# A nanobody against a Streptomyces aminotransferase-fold enzyme

The target is an aminotransferase class I/II-fold pyridoxal phosphate-dependent enzyme from Streptomyces, possibly just one domain of it.

Target sequence: MAWEHLLQELLTADLTAELSKRRSALDERRQATLNALAVVPGVHVDADARGAFFVFADVSGTHGLRSGDRTISSAADFAELLLAQANVAVVPGSDFAAPDHVRISYTVSPDRLTEALERTGAFVAGLT

Starting nanobody, numbered sequentially along the chain: EVQLVESGGGLVQAGGSLRLSCVASGITRPLDFTAWYRQPPGNERDWVATIVRSMTSYADSVKGRFTVSRDNAKNTLYLQMNSLEPEDTATYYCWDLFHSIWGQGTLVTVSS

Predicted structure:
Amino acid sequence: MAWEHLLQELLTADLTAELSKRRSALDERRQATLNALAVVPGVHVDADARGAFFVFADVSGTHGLRSGDRTISSAADFAELLLAQANVAVVPGSDFAAPDHVRISYTVSPDRLTEALERTGAFVAGLT
Amino acid sequence: EVQLVESGGGLVQAGGSLRLSCVASGITRPLDFTAWYRQPPGNERDWVATIVRSMTSYADSVKGRFTVSRDNAKNTLYLQMNSLEPEDTATYYCWDLFHSIWGQGTLVTVSS
């Protein structure tokens, strides 16, 4: 019985170490996403707003700006136009009691994350 | 084996300049999403600058003084640091998203 408890403790320690490594890698990706968004005018990310697998970005700085003949007046407008014009999907924060925010996933592949951030930056830069 | 190796650190007087390099070897993907961080002695690692393809962003404390750039032909990232202040004293690290890897760091000491 003592040998079985030791074996279980060793297996548990291995899982804890692996989970810690995955958590650190996700945290690094989260920070990189926040830092990349810092260059996007009209978009503000609160570093203290923690969500597993997502960042929350305040897009109220884009309200009143135009994308073609459409005016952005809400986070829902922002999300709709970003999807339609840049093929980037984000979730408006009305579902999460954050009506001026969008939710952005950073757990997609590195290629998709890089493309999404570049396209979001270009979309916002094109607003008039 | 993928490696990032920083260089160009050293002792410099306040007001001076340094250019740091981060040379990547063994990479399987271009260095399209990378960042510079720094760790002051006895403190946490702080973000300095990020490149995502052509987009660059900077921490407020370094805006206007530091410039990040990339040379894809040499697989090298650069951090040009001007108007250095004693508060810039730290070990500087580069990081890459695609390979999930850190460099070993290069020490910058800015004397007053």
């Amino acid at each position: 019985m003592a040998w079985e408890h030791l074996l279980q403790e060793l297996l548990t320690a291995d899982l804890t170490a692996e989970l810690s490594k995955r958590r650190s890698a996700l945290d690094e990706r989260r920070q990189a996403t926040l830092n990349a968004l810092a260059v996007v005018p009209g978009v503000h990310v609160d570093a203290d707003a923690r969500g597993a697998f997502f960042v929350f970005a305040d897009v109220s700085g884009t309200h009143g700006l135009r994308s073609g003949d459409r005016t952005i007046s809400s986070a829902a407008d922002f999300a709709e136009l970003l999807l339609a014009q840049a093929n980037v999907a984000v979730v408006p924060g009305s579902d999460f009691a954050a009506p001026d925010h969008v939710r952005i996933s950073y757990t997609v592949s590195p290629d998709r994350l890089t493309e999404a951030l570049e396209r979001t930056g270009a979309f916002v830069a094109g607003l008039t | 084996e993928v490696q990032l190796v920083e260089s160009g650190g050293g002792l410099v007087q306040a007001g001076g300049s340094l250019r740091l390099s981060c040379v990547a070897s063994g990479i399987t993907r271009p260095l399209d999403f990378t960042a510079w961080y720094r760790q002051p002695p006895g403190n946490e690692r702080d973000w300095v600058a990020t490149i995502v393809r052509s987009m660059t962003s900077y921490a407020d404390s370094v805006k206007g003084r530091f410039t990040v750039s990339r040379d894809n032909a040499k697989n090298t990232l650069y951090l040009q640091m001007n108007s250095l202040e004693p508060e810039d004293t730290a070990t500087y690290y580069c990081w890459d998203l695609f390979h999930s890897i850190w460099g070993q760091g290069t020490l910058v000491t800015v004397s007053s």

All structures and binding outcomes here are computed predictions, not measurements.

## CDR2 and the aromatic side chains

Step 1 makes the swaps Ser57Gly/His99Tyr, and the result ranks better than the starting nanobody. In CDR2, Ser57 hydrogen-bonds to the backbone of target Asn35 and packs against Val39, whereas glycine only grazes Val39. Position 99, in CDR3, has no steady contact with the target as either residue. The contacts do not explain the gain, and neither swap can be credited alone. Both carry forward in the best design so far.

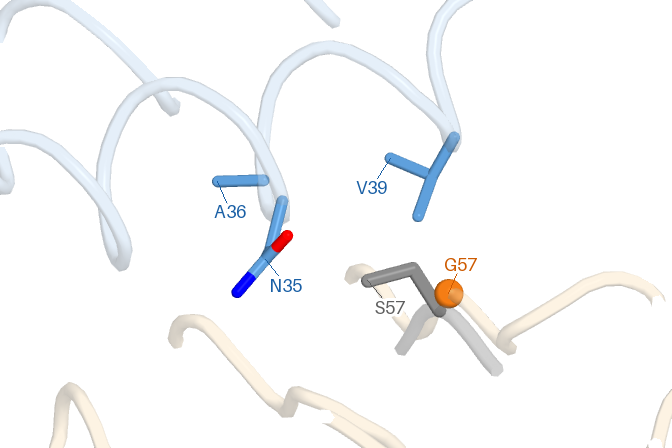
Ser57Gly near target Asn35, Ala36 and Val39, with the old side chain in gray, the new one in orange and target residues in blue. These views use one predicted model apiece and draw its polar contacts as dashes; the discussion ignores those that don't recur across predictions.

Step 2 tries Phe98Ile in CDR3, which ranks far worse than the best design so far. Phe98 has only light contact here with target Pro110 and Asp111, yet the isoleucine variant cannot be placed reliably on the target. So little contact hardly accounts for the drop. Isoleucine branches right next to the backbone, which may strain the loop.

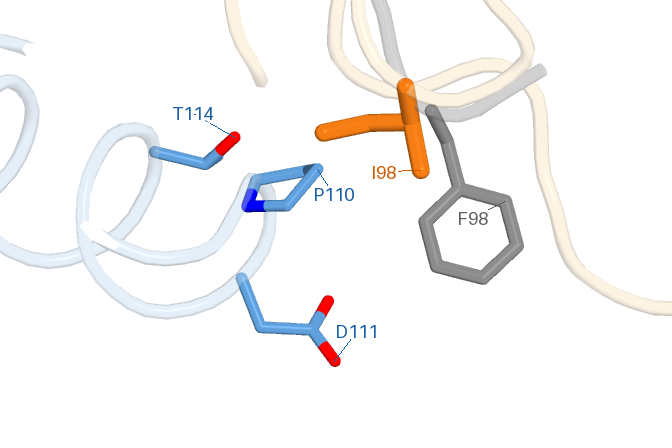
Phe98Ile overlaid on the earlier pose, beside target Pro110, Asp111 and Thr114.

With Phe33Glu, in step 3, the design ranks far worse. This CDR1 ring lies against target Ala32, Leu113, Thr114 and Leu117, a largely nonpolar patch shared between helices. Glutamate leaves no dependable binding arrangement, probably because it removes the ring's broad packing surface and brings a charge to a place with nothing to neutralize it.

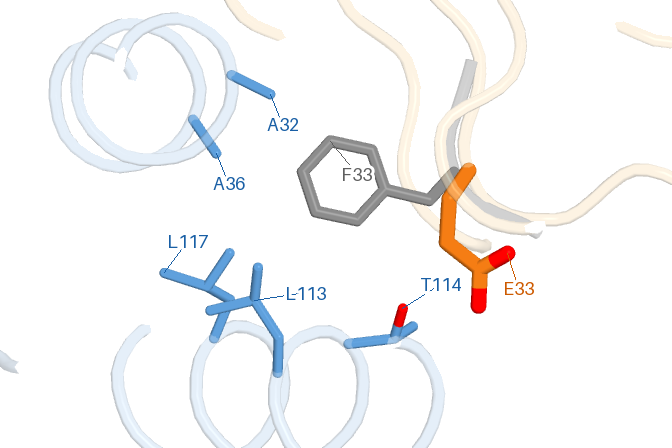
Phe33Glu superimposed on the earlier pose, with target Ala32, Leu113, Thr114 and Leu117.

Step 4, Gly57Leu, ranks far worse. The binder's glycine just brushes target Val39, and although leucine could in principle pack against a valine, the modelled complex becomes uncertain. There may be too little room for it, or this stretch of CDR2 may need a backbone shape that small residues adopt more easily.

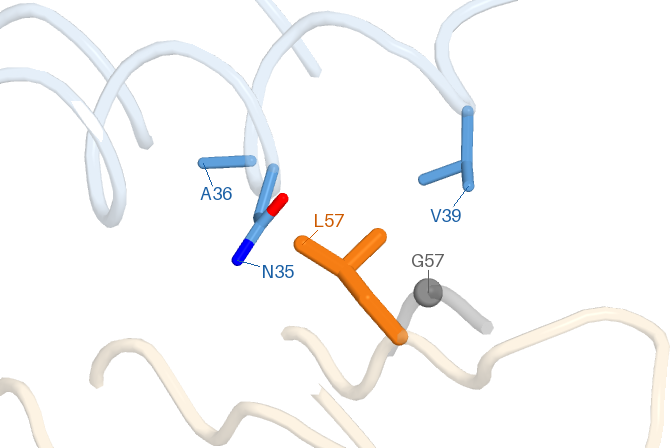
Gly57Leu near target Asn35, Ala36 and Val39.

Arg53His is the swap in step 5, and it ranks far worse. Arg53 reaches from CDR2 to pack on target Thr114 and Glu118, forming salt bridges with Glu115 and Glu118. With histidine, no convincing complex emerges. Being shorter and mostly neutral, histidine is probably a poor partner for this acidic stretch of helix. Arginine stays.

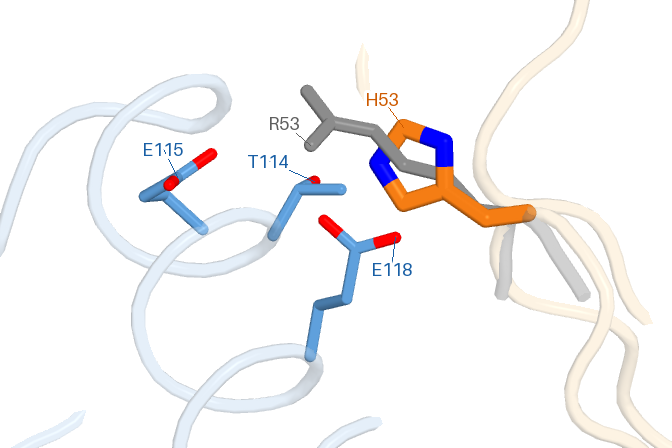
Arg53His overlaid on the earlier pose, facing target Thr114, Glu115 and Glu118.

## CDR3 beside Pro110 and its neighbors in CDR2

In step 6, Phe98His ranks better. Where the binder's phenylalanine only skims target Pro110 and Asp111, histidine packs against both and hydrogen-bonds to Asp111 and Thr114. Its smaller ring, with nitrogens that can donate or accept hydrogen bonds, plausibly sits more comfortably at this polar spot, although the bonds themselves need not be the cause of the gain. His98 joins the best design so far.

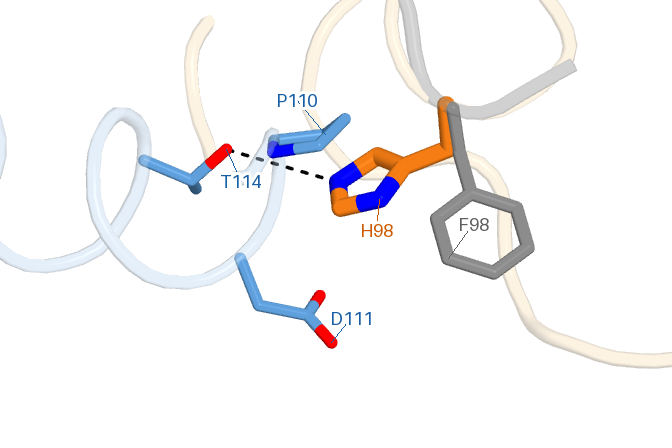
Phe98His beside target Pro110, Asp111 and Thr114.

Step 7 combines Val52Leu/Leu97Trp and ranks far worse. Before the swaps, Val52 in CDR2 lightly touches target Ala36 and Thr114, while Leu97 in CDR3 packs on Pro110. Afterward the nanobody has no trustworthy placement. Both side chains grow, tryptophan greatly, so crowding is a reasonable guess, but the loss cannot be assigned to either one.

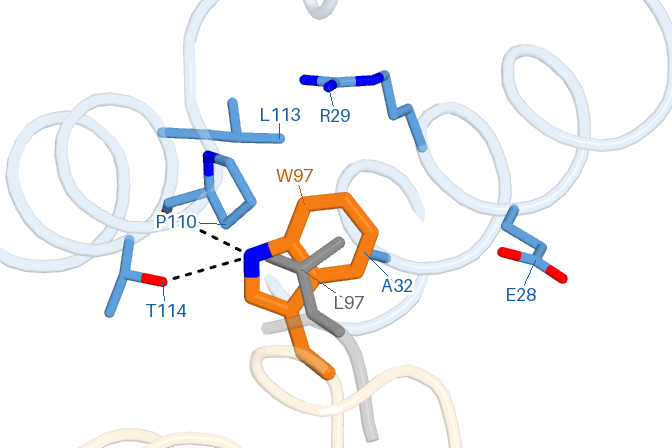
Leu97Trp among target residues including Arg29, Pro110, Leu113 and Thr114.

The pair Thr50Ala/Leu97Phe, in step 8, ranks far worse. Thr50 in CDR2 rests on target Ala36 and Leu97 on Pro110, and the variant yields no reliable complex in which to follow those contacts. Alanine may leave a gap, or the rigid phenylalanine ring may fit badly where leucine sits. The two effects cannot be separated.

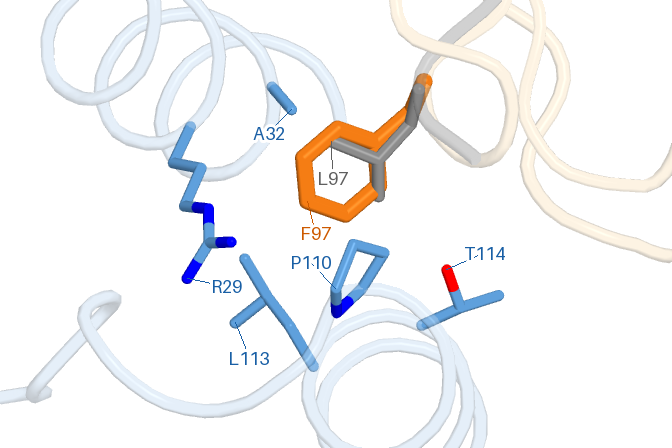
Leu97Phe near target Arg29, Ala32, Pro110 and Leu113.

Step 9 brings Gly57Ser/His98Tyr, and the design ranks far worse. The restored serine again hydrogen-bonds to the backbone of target Asn35, and it packs on Ala38 and Val39, which glycine only brushes. Tyrosine keeps histidine's contact with Pro110 but loses the packing on Asp111 and the hydrogen bonds to Asp111 and Thr114. The larger ring may be at fault, though this step also undoes a swap from step 1. Regaining a hydrogen bond at position 57 is not enough to save the pair.

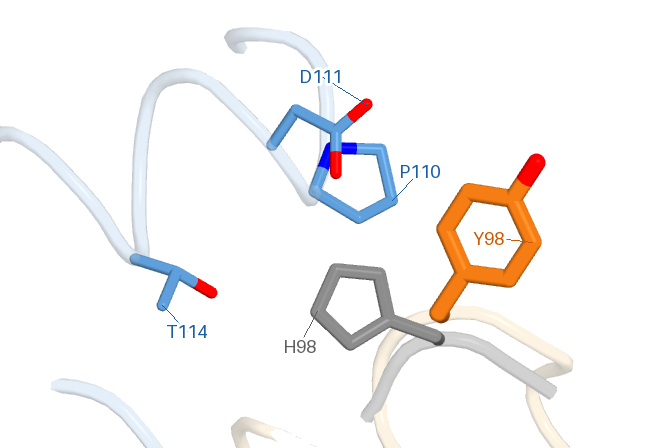
His98Tyr next to target Pro110, Asp111 and Thr114.

## The helix faces at Leu117 and Glu28

Val52Ile, in step 10, ranks better. The binder's valine makes only glancing contact with target Ala36 and Thr114, while isoleucine packs on Thr114 and Leu117. It keeps valine's branching near the backbone and adds a carbon, which seems to give it the reach to meet the nonpolar face of this helix.

Elsewhere, binder Phe33 and Thr50 lose their packing on target Ala36, and binder Met55 loses Val39. The trade suggests that close packing near Leu117 is worth more than those contacts. Ile52 carries forward in the best design so far.

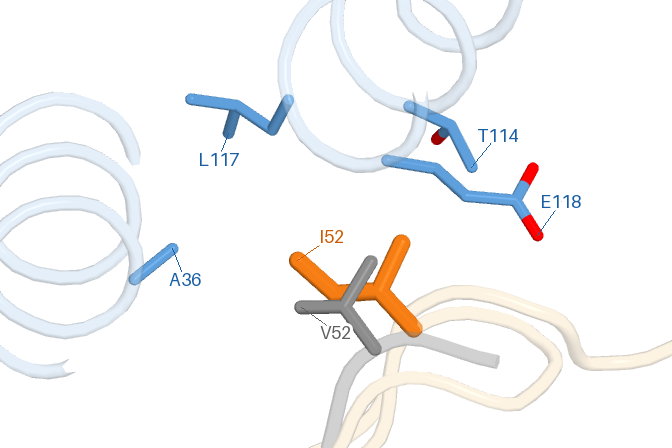
Val52Ile with target Ala36, Thr114, Leu117 and Glu118.

Step 11 tests Trp95Glu, which ranks far worse. At the base of CDR3, Trp95 hydrogen-bonds to target Glu28 and packs against Glu28 and Ala32. The glutamate variant finds no well-defined position on the target. It gives up both the large ring and its hydrogen-bond donor, and probably places a negative charge next to that of Glu28.

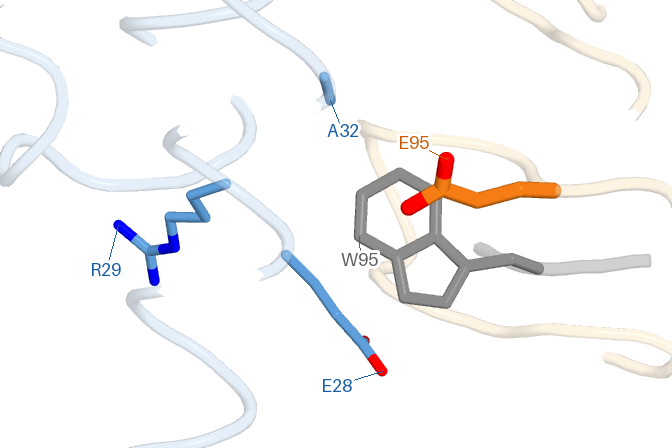
Trp95Glu near target Glu28, Arg29 and Ala32.

## CDR1 and CDR3 around Asp111 and Leu113

After His98Gly, in step 12, the design ranks about the same. With Ile52 in place, His98 only grazes target Pro110 and Asp111, and glycine retains a faint contact with Pro110. Binder Trp47 gains packing on target Val39, binder Arg53 loses it on Thr114, and binder Asp32 is no longer close to the like charge of Asp111.

Histidine stays, but its side chain appears dispensable in this setting. The gain in step 6 may therefore owe as much to removing phenylalanine as to adding hydrogen bonds.

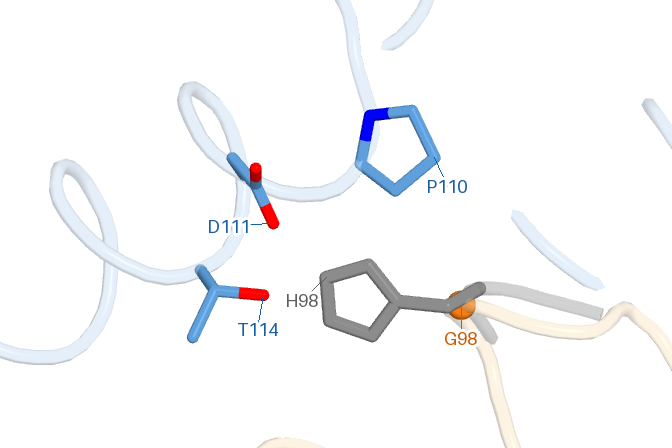
His98Gly beside target Pro110, Asp111 and Thr114.

Step 13, Gly57Ala/Leu97Lys, ranks far worse. In the best design so far, Gly57 brushes target Val39, and Leu97 nestles among target Arg29, Pro110 and Leu113. The variant has no credible binding geometry. Lysine would bring a positive charge close to the target's arginine and into nonpolar surroundings, but the added methyl group at position 57 could also contribute.

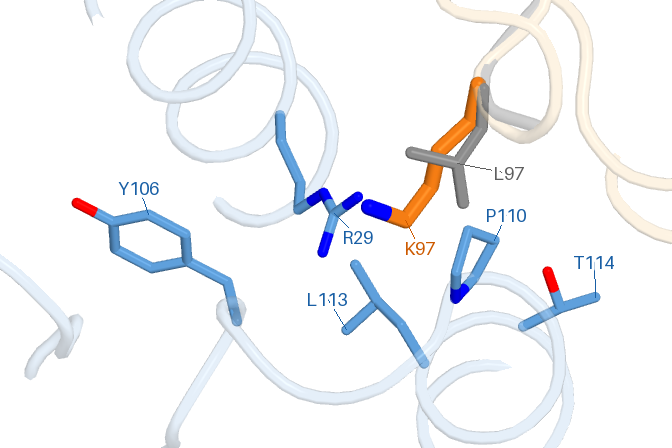
Leu97Lys superimposed on the earlier pose, with target Arg29, Pro110, Leu113 and Thr114.

The CDR1 swap Asp32Ile, in step 14, ranks worse. Binder Asp32 lies near target Asp111, so removing its charge should relieve some repulsion. However, isoleucine makes only a marginal contact with target Thr114, and binder Ile52 and Arg53 both lose their packing on that residue. Those losses may contribute, though they are unlikely to be the whole explanation. The aspartate, which might also help shape its loop, is retained.

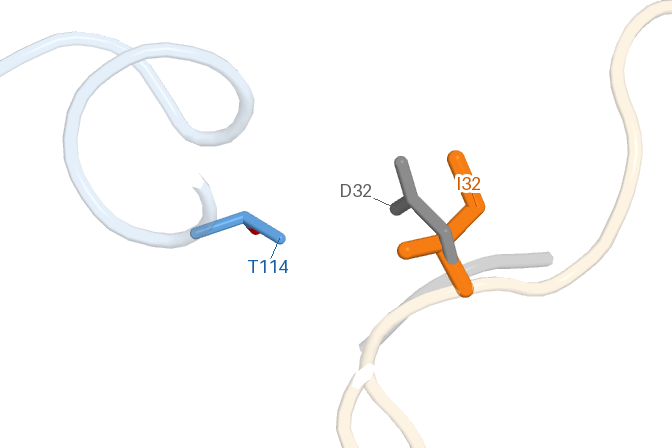
Asp32Ile near target Thr114.

Step 15 makes Arg29Gly/Leu97Gly and ranks far worse. The binder's Arg29, in CDR1, forms a salt bridge with target Asp111, while Leu97 packs against the target's own Arg29, Pro110 and Leu113. Without these two side chains, the predicted complex is unreliable. Lost charge pairing, lost packing and looser loops are all possible causes.

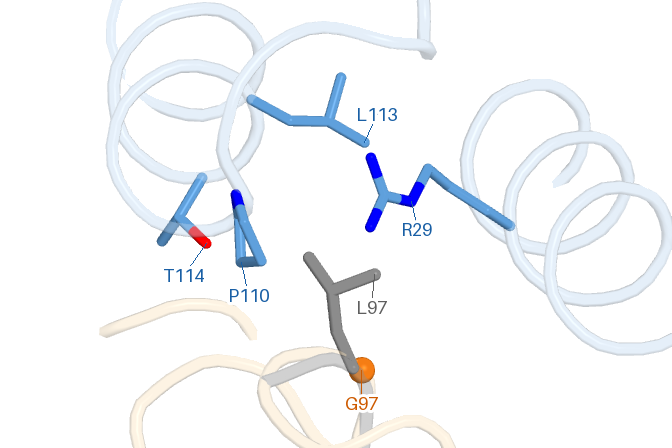
Leu97Gly overlaid on the earlier pose, among target Arg29, Pro110, Leu113 and Thr114.

Leu97Gln, in step 16, ranks about level with the best design so far. Like leucine, glutamine packs on target Pro110 and Leu113. It also hydrogen-bonds to target Arg29, Thr114 and the backbone of Pro110. Meanwhile, binder Ile52 and Arg53 lose their packing on Thr114, and binder Asp32 is no longer near Asp111. The site seems to accept a neutral polar side chain of similar size when its polar atoms find partners. With no net gain, leucine stays.

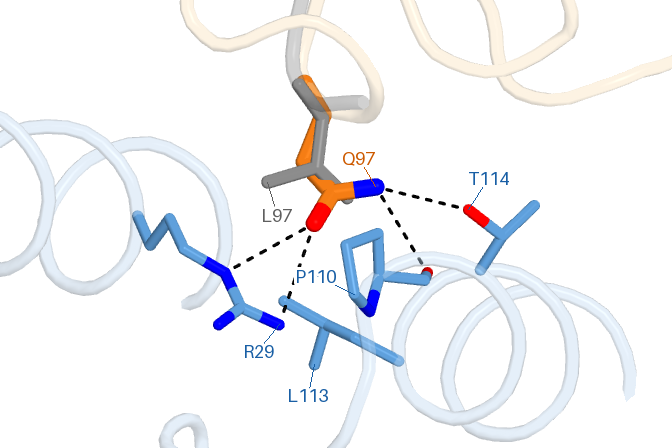
Leu97Gln with target Arg29, Pro110, Leu113 and Thr114.

Step 17 pairs Leu97Trp/Ser100Arg in CDR3, and the outcome ranks far worse. Leu97 starts in its niche by target Pro110 and Leu113, and Ser100 scarcely reaches target Ala25. The variant cannot be positioned with confidence. Tryptophan at 97 is shared with step 7, which strengthens the suspicion that it is too bulky, but in neither step is it the only swap.

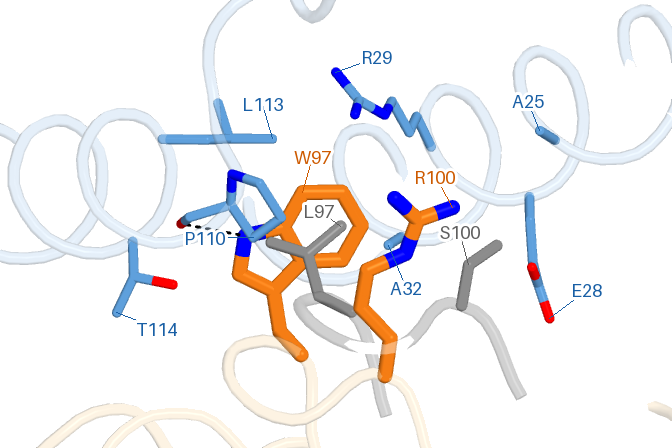
Leu97Trp/Ser100Arg near target Ala25, Glu28, Arg29, Pro110 and Leu113.

With Leu97Ser alone, in step 18, the design ranks far worse. Leucine's packing on target Arg29, Pro110 and Leu113 gives way to an uncertain complex. Since glutamine is tolerated, polarity alone is an unlikely cause. Serine is probably too short either to fill the space or to reach the same hydrogen-bond partners.

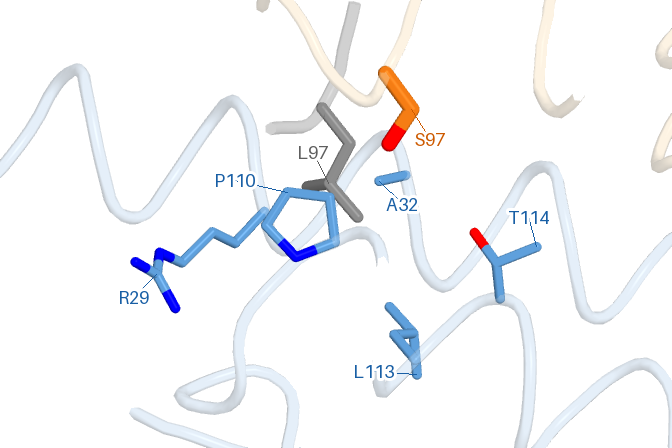
Leu97Ser among target Arg29, Ala32, Pro110, Leu113 and Thr114.

Step 19 makes Arg29Lys in the binder's CDR1, and it ranks essentially the same. Lysine preserves arginine's salt bridge with target Asp111, while binder Asp32 is no longer close to that aspartate. Either long, positively charged side chain appears to serve, and the swap is not carried forward.

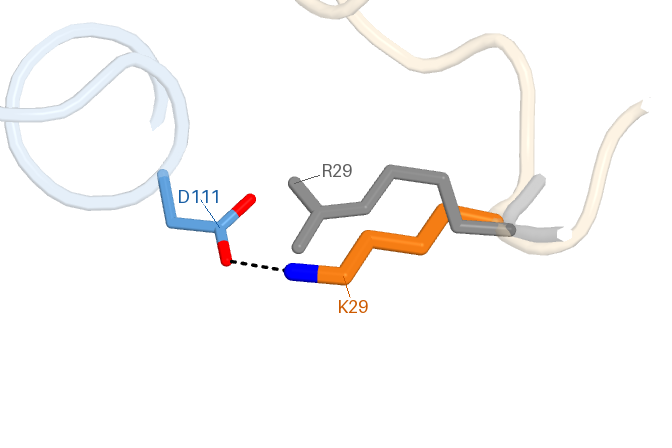
Binder Arg29Lys facing target Asp111.

## The interface as a whole

The overall best is the design from step 10, carrying Val52Ile/Ser57Gly/Phe98His/His99Tyr. It ranks far better than the starting nanobody, although its predicted interface is only moderately confident.

Final sequence: EVQLVESGGGLVQAGGSLRLSCVASGITRPLDFTAWYRQPPGNERDWVATIIRSMTGYADSVKGRFTVSRDNAKNTLYLQMNSLEPEDTATYYCWDLHYSIWGQGTLVTVSS

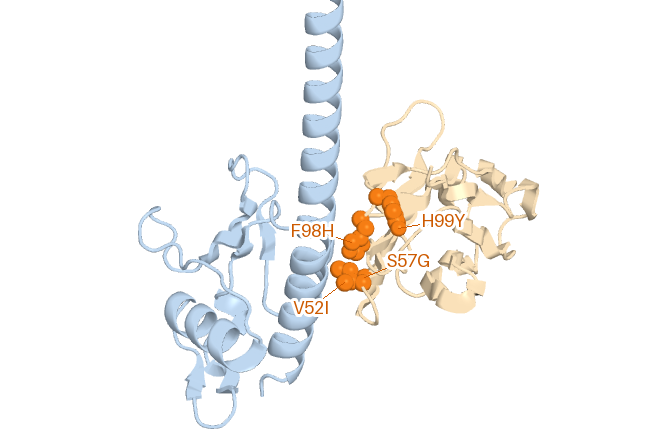
The whole final complex, with the target in pale blue, the binder in pale orange and side chains that differ from the start as orange spheres.

The predictions favor a binder that covers the target's largely nonpolar helical patch at Ala32, Leu113, Thr114 and Leu117. Phe33 supplies an aromatic surface there, and isoleucine does better than valine at binder position 52. Position 97 favors a medium-sized, uncharged side chain, leucine or glutamine, against target Pro110 and Leu113. Serine falls short there, and the variants carrying glycine, lysine or an aromatic ring all rank far worse, though each includes a second swap.

Around this patch, the predictions favor partners for the target's acidic residues: Arg53 for Glu118, arginine or lysine at binder position 29 for Asp111, and Trp95 for Glu28. Framework Trp102 also hydrogen-bonds to Glu28, and Trp47 packs on target Asn35, but neither is tested by a swap. Position 98 accepts histidine or glycine, and position 57 is best kept small.

The swaps to avoid, by these predictions, are glutamate in place of Phe33 or Trp95, histidine at 53, leucine at 57 and isoleucine at 98. Isoleucine at binder position 32 is also disfavored, even though it removes an apparent charge clash.